# Side-chain chemistry at a minibinder interface with a gp6-like connector

How does a small protein hold a surface that mixes greasy and aromatic side chains with charged groups and exposed backbone? It must cover the nonpolar parts while replacing the hydrogen bonds that polar atoms would otherwise make with water. Here the problem is posed to a 77-residue minibinder by a phage gp6-like head-tail connector protein from an uncultured archaeon.

Target sequence: MATIFNTPQDVERAIAVIEWSRQYMEMNQAHISKIEYVQASLLLLRRAAGTTADLPEDRAQLVASTLKNCIKFHDLNSAEPIDPAWVSSLPALQGVRADWF

Starting binder: MKLDFDKLKNMSLEELFKFIDFDEIKKLSSSEKKELYKLVQPHFNFYFHRSPEPWDSPEFDRLFRRMRRLKRAAGLA

Predicted structure:
């Protein structure tokens, strides 16, 4: 089991960030592999709502990779920047480079 | 520098980043820098979401860093 998130609120925030990218992907006919990653990650996180989403290592890596890339997309495309301190606080995203933000 | 947006619209993402010289971008007005970001942004978004390449490839990470640099230069970061 691996921990990606410190609080249930982090899980809810991650869902919102990934869902923002999912909506864009559907409007723009994203590659099926990207859609599958996003859908799988949302399923895992929504099932874990109200928890810190402790997941098996392979599932945690899937969610972490998906979240990392959705954060990049959100940062480039949203008027509301994602707080770099929040990103740096997440256990599985240690090593996200500060120059993203 | 003077931007030819009709020419730039027809470039691939790779061609755009070969064209973009960050030292020369500093000479653009704030409005021109923002316009340049708005032109390049949909090319990156298309690549990001529609390419079969993995999101975590070194090439993808390099292109993202250049997008961030362009966004900062435009005063949008």
């Amino acid at each position: 089991m691996a921990t990606i998130f410190n609080t249930p609120q982090d899980v809810e925030r991650a869902i919102a960030v990934i869902e923002w990218s999912r909506q864009y992907m559907e409007m723009n006919q994203a590659h099926i592999s990207k859609i599958e990653y996003v859908q799988a990650s949302l399923l895992l996180l929504r099932r874990a709502a109200g928890t810190t989403a402790d997941l098996p290592e392979d599932r945690a890596q899937l969610v972490a990779s998906t979240l990392k890339n959705c954060i990049k997309f959100h940062d480039l495309n949203s008027a509301e920047p994602i707080d770099p301190a929040w990103v740096s606080s997440l256990p599985a995203l240690q090593g996200v480079r500060a120059d993203w933000f | 520098m003077k931007l030819d947006f009709d020419k730039l619209k027809n470039m691939s993402l790779e061609e755009l980043f070969k064209f973009i010289d960050f030292d020369e971008i500093k000479k653009l007005s704030s409005s021109e820098k923002k316009e340049l970001y708005k032109l390049v942004q949909p090319h990156f978004n298309f690549y990001f979401h529609r390419s079969p390449e993995p999101w975590d490839s070194p090439e993808f990470d390099r292109l993202f860093r250049r997008m961030r640099r362009l966004k900062r230069a435009a005063g949008l970061a």

Every structure and outcome below is a computational prediction, not a laboratory measurement. Mutations are always in the binder, and each mutant is compared with the working design, the best found up to that point.

## Helices 4 and 5 against the target

The first mutation, F64Y, alters a helix 5 ring that rests on target K72, L76 and W100. It is predicted to favor binding and enters the working design. Tyrosine keeps that packing and adds hydrogen bonds to target D75 and the backbone of W100. The hydroxyl probably helps by reaching polar partners at the edge of a nonpolar patch.

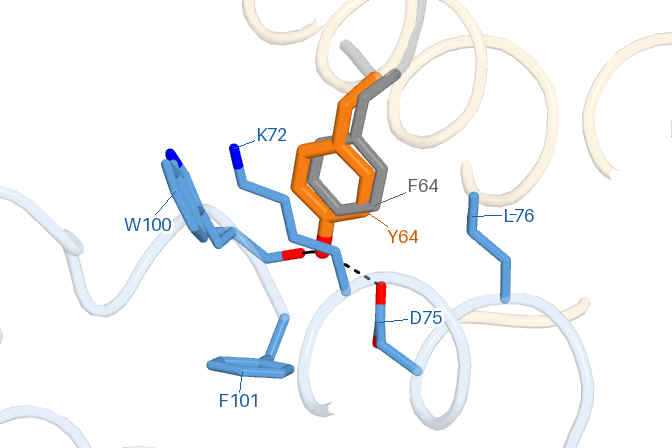
F64Y beside target K72, D75, L76 and W100, with the old side chain gray, the new one orange and target residues blue. These views use one predicted model apiece and draw its polar contacts as dashes; the text counts only contacts that most of the models share.

Q41T and F48I come together in helix 4, where Q41 hydrogen-bonds to target N77 and the L76 backbone, and F48 lies against target N69 and F73. The mutant is predicted to underperform the working design. Both replacements barely reach the target, suggesting that these shorter, branched side chains cannot span the gap, though their effects cannot be separated.

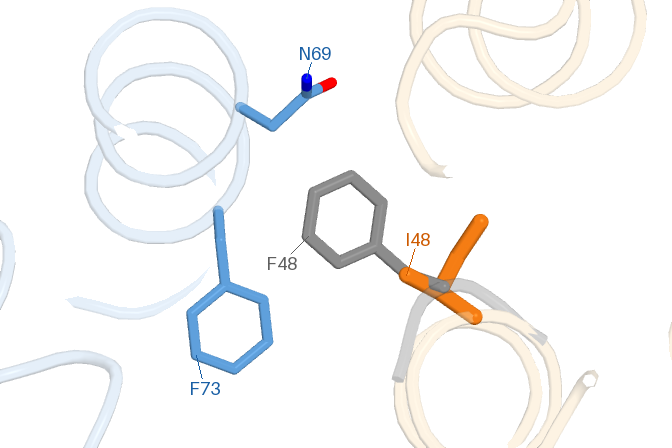
F48I with target N69 and F73.

R65L removes a positive charge lying near target R97. Predicted binding is equivalent, and R65 stays. Leucine settles against target D99, but neither this contact nor relief of the like-charge pairing seems to matter much.

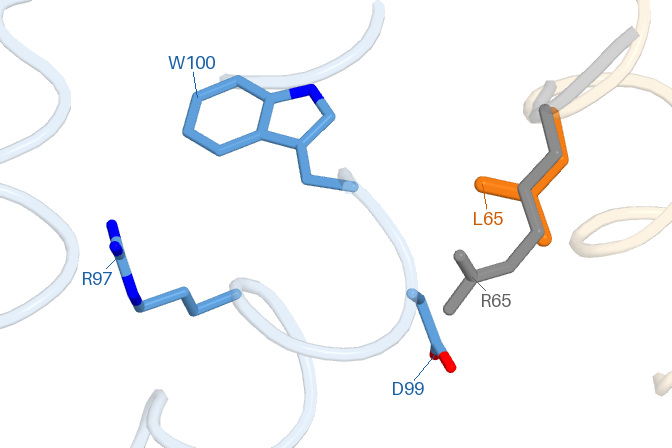
R65L with target R97, D99 and W100.

Y64D replaces the tyrosine that packs on target K72, L76 and W100 and bonds to D75. This mutant shows greatly reduced predicted binding, and no reliable pose emerges. Aspartate plausibly fails to cover the patch while bringing a negative charge close to target D75.

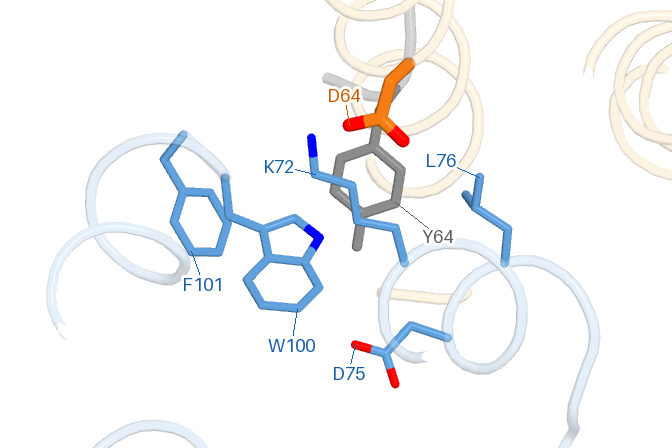
Y64D with target K72, D75, L76 and W100.

Y37A and R50Q alter two hydrogen-bond donors: binder Y37 reaches the backbone of target L76, and R50 that of target Q29. The pair appears to compromise computed binding. A37 makes no lasting contact, while Q50 bonds to the target N28 backbone instead. Binder Q41 also loses its bond to L76, and R68 its salt bridge with target D75, so a loosened hold on this region may be responsible.

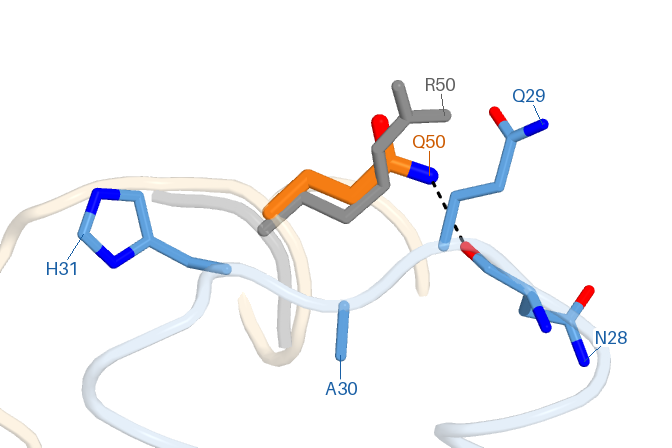
R50Q with target N28, Q29, A30 and H31.

Q41R and R50V again replace the glutamine bonded to target L76 and N77 and the arginine lying on target Q29. This mutant likely ranks above the working design as a binder, according to the prediction, and both mutations are carried forward. R41 keeps the L76 backbone bond, while V50 contacts target A30 and pairs backbone to backbone with H31. Binder H49 gives up its own H31 bond but gains one to target S21. The helix end may sit more snugly, although neither mutation can be credited alone.

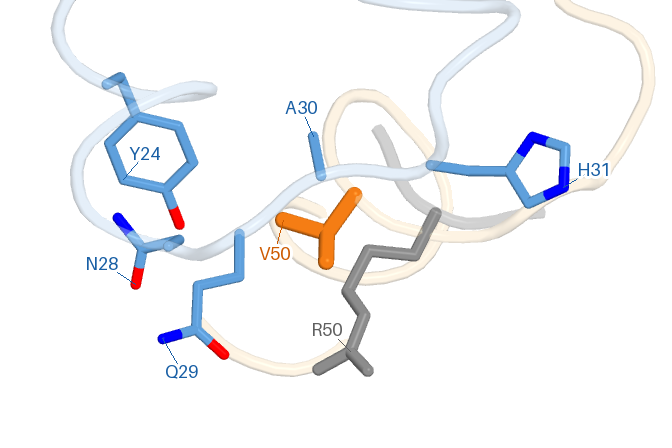
R50V with target Y24, N28, Q29, A30 and H31.

## The connecting loop and more distant positions

Y37W and E53Y change the binder tyrosine bonded to the target L76 backbone and a loop glutamate whose backbone bonds to target K34. Together they are predicted to disfavor binding strongly. Y53 preserves the K34 bond, but W37 only packs on L76, and binder R41 loses its bond there too. Losing both L76 bonds is a plausible cause, though Y53 may contribute.

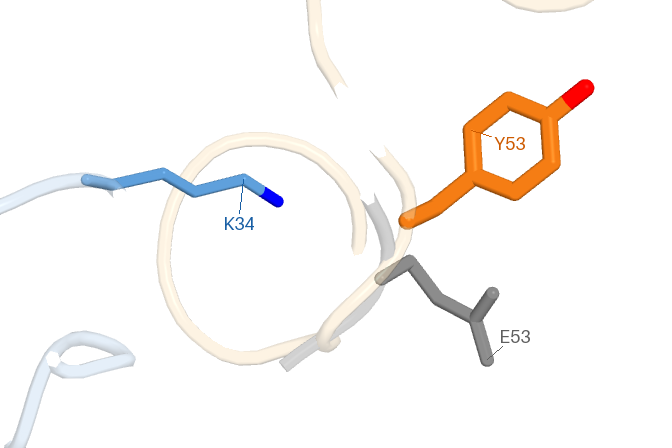
E53Y with target K34.

D6E lengthens a helix 1 side chain that has no persistent target contact. The mutant is predicted to perform like the working design and is not kept. E6 likewise stays clear of the target, as expected of a conservative change outside the interface.

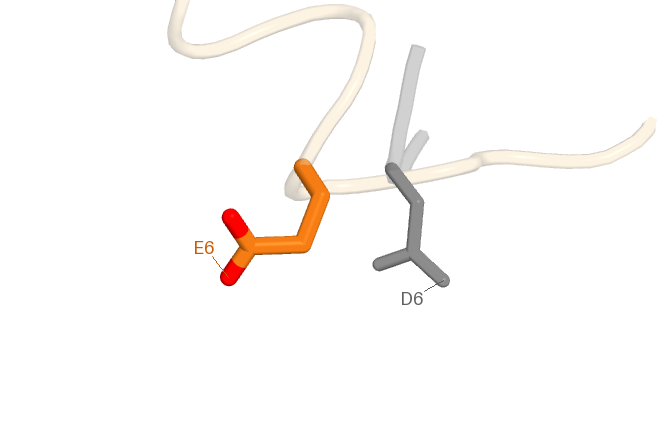
D6E, with no target residue near enough to be drawn.

S51P alters a loop residue whose backbone hydrogen-bonds to target K34. Computed binding is worse than in the working design. Proline touches target H31, but the K34 bond disappears, as do the bonds from binder R41 to target L76 and binder H49 to target S21. Its ring restricts the backbone and may reshape the loop enough to shift helix 4.

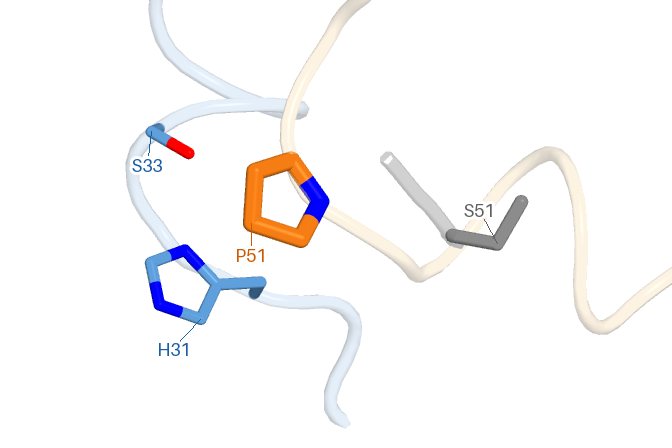
S51P with target H31 and S33, the old binder superimposed on the new pose.

## Helix 4 and its neighbors

R41M replaces the arginine that bonds to the target L76 backbone. The mutant shows sharply reduced predicted binding. Methionine lies against target L76 and N77 but cannot donate a side-chain hydrogen bond. This single mutation suggests that length and packing do not substitute for a donor here.

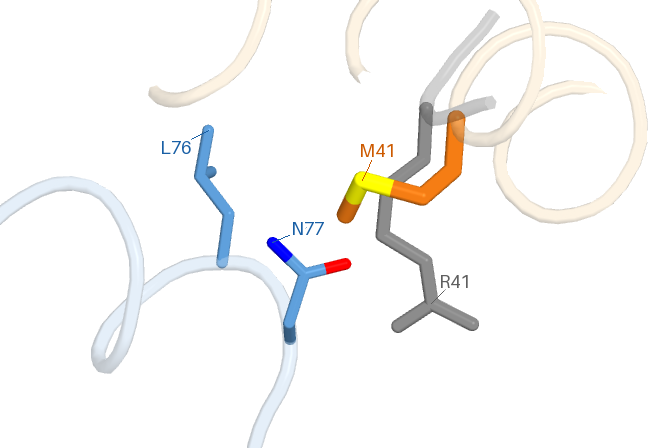
R41M with target L76 and N77.

R41E and E53T change that same arginine and the glutamate whose backbone meets target K34. The combination appears to compromise computed binding severely, leaving no dependable pose. Glutamate cannot donate to a backbone carbonyl, which fits the methionine result, but the role of T53 remains unresolved.

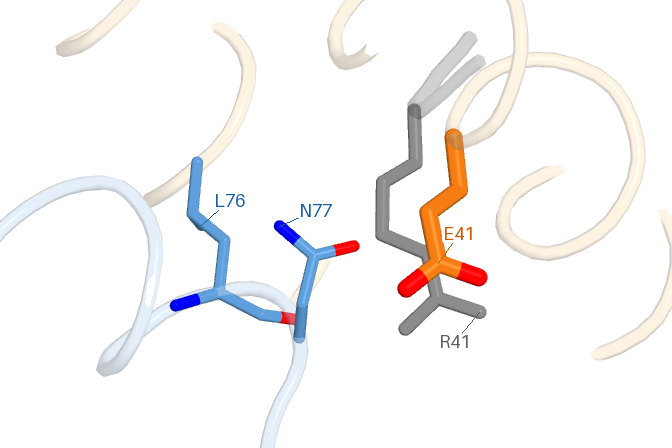
R41E with target L76 and N77.

H49F and Y64F remove polar groups from two rings. H49 bonds to target S21 and packs on Y24, M25 and F73, while Y64 bonds to target D75. The prediction places this mutant below the working design. Both phenylalanines retain most of the packing but lose those bonds, and F49 pairs with the target H31 backbone in place of V50. The R41 bond to target L76 also goes. Reverting position 64 probably explains part of the loss, leaving the effect of F49 uncertain.

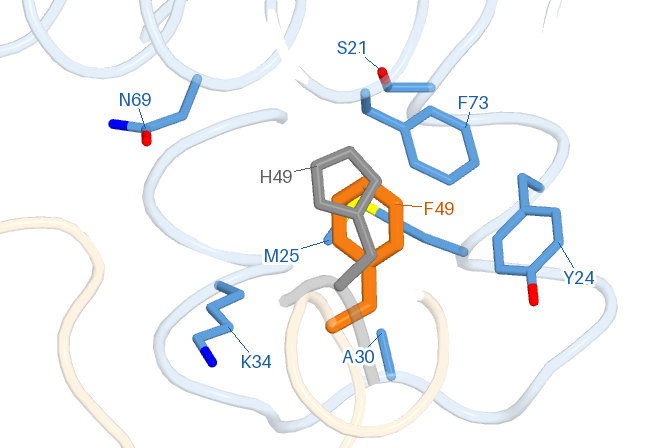
H49F with target S21, Y24, M25 and F73.

H49A removes the ring that touches target S21, Y24, M25 and F73. It is predicted to favor binding and joins the working design. Alanine still contacts Y24 and M25 and takes over the H31 backbone pairing from V50. Binder Y37 gains packing on target L76, R41 on target N77, and the Y47 backbone bonds to target K34. Since F49 also pairs with H31, the likelier advantage is that a small side chain lets the helix seat better.

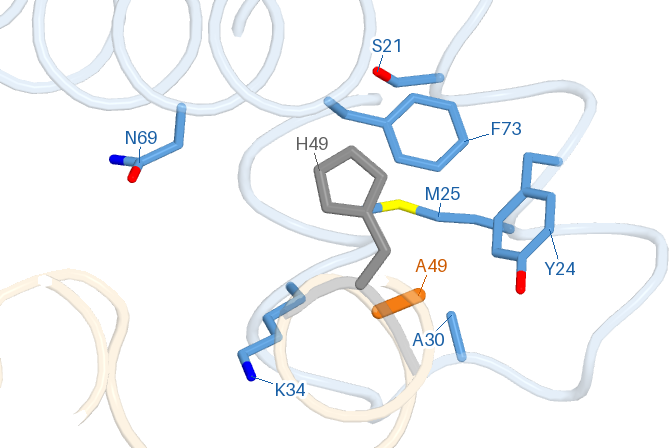
H49A with target S21, Y24, M25 and F73.

## The loop facing target H31 and K34

N10G and P52G replace a helix 1 residue without stable target contacts and a proline resting on target H31. The mutant is predicted to match the working design, which is left unchanged. G10 remains out of contact and G52 only grazes target H31 and K34, suggesting that the proline's packing is dispensable.

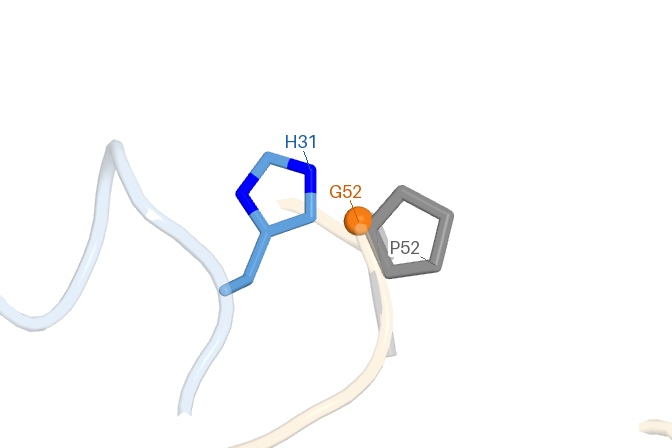
P52G with target H31.

I20V and S51Q alter a residue away from the interface and the serine whose backbone bonds to target K34. Predicted binding is far worse. V20 makes no steady contact and Q51 keeps the K34 bond, yet binder R41 loses its hold on target L76 and N77, and binder N45 its packing on target Y24.

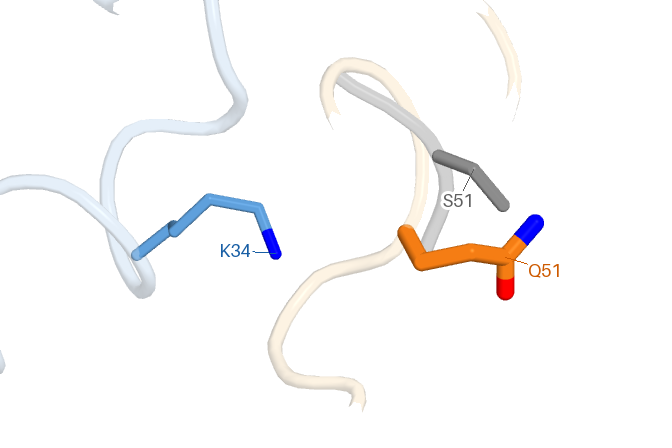
S51Q, from the double mutant, with target K34.

S51Q alone replaces the same K34-bonded serine. This mutant also shows greatly reduced predicted binding, so I20V is not needed for the loss. The K34 bond again survives while the R41 bond and N45 packing vanish. The local contacts do not explain this, although a loop that needs serine to keep its shape would fit both glutamine and proline.

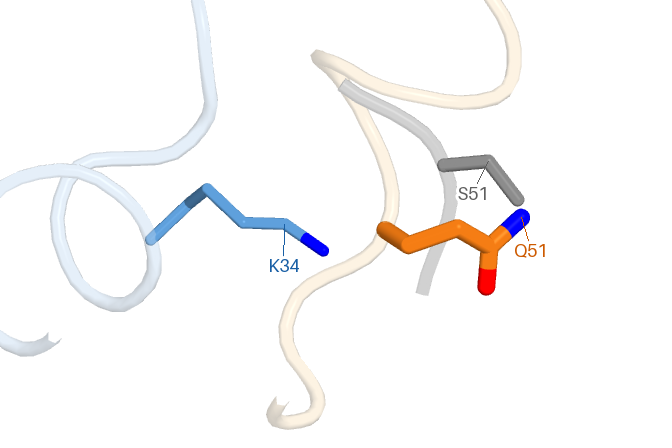
S51Q, as a single mutation, with target K34.

## What the target asks of a binder

The best design carries Q41R, H49A, R50V and F64Y. It is predicted to bind far better than the start, with a confidently modelled interface.

Final binder: MKLDFDKLKNMSLEELFKFIDFDEIKKLSSSEKKELYKLVRPHFNFYFAVSPEPWDSPEFDRLYRRMRRLKRAAGLA

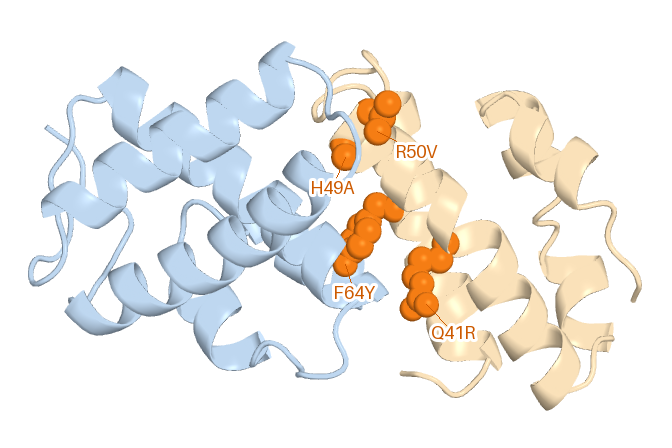
The final complex, with the target pale blue, the binder pale orange and side chains that differ from the start as orange spheres.

The predictions favor hydrogen-bond donors aimed at the target L76 backbone, supplied by binder Y37 and R41. The bond from position 41 is missing in every poorer mutant that yields a pose. On helix 5, they favor tyrosine at 64, whose ring covers target K72 and L76 while its hydroxyl reaches D75. Binder R68, never mutated, adds a salt bridge to that aspartate.

Binder F48 and W55 provide broad aromatic packing around target M25 and N69, although neither is tested alone. Beside them, the predictions favor a small residue at 49 and serine at 51, with backbone bonds holding target H31 and K34. Valine at 50 is supported only alongside R41. Positions 6, 10, 52 and 65 appear tolerant of the changes tried. The changes to avoid, on this computed evidence, are aspartate at 64, a side chain unable to donate a hydrogen bond at 41, and proline or glutamine at 51.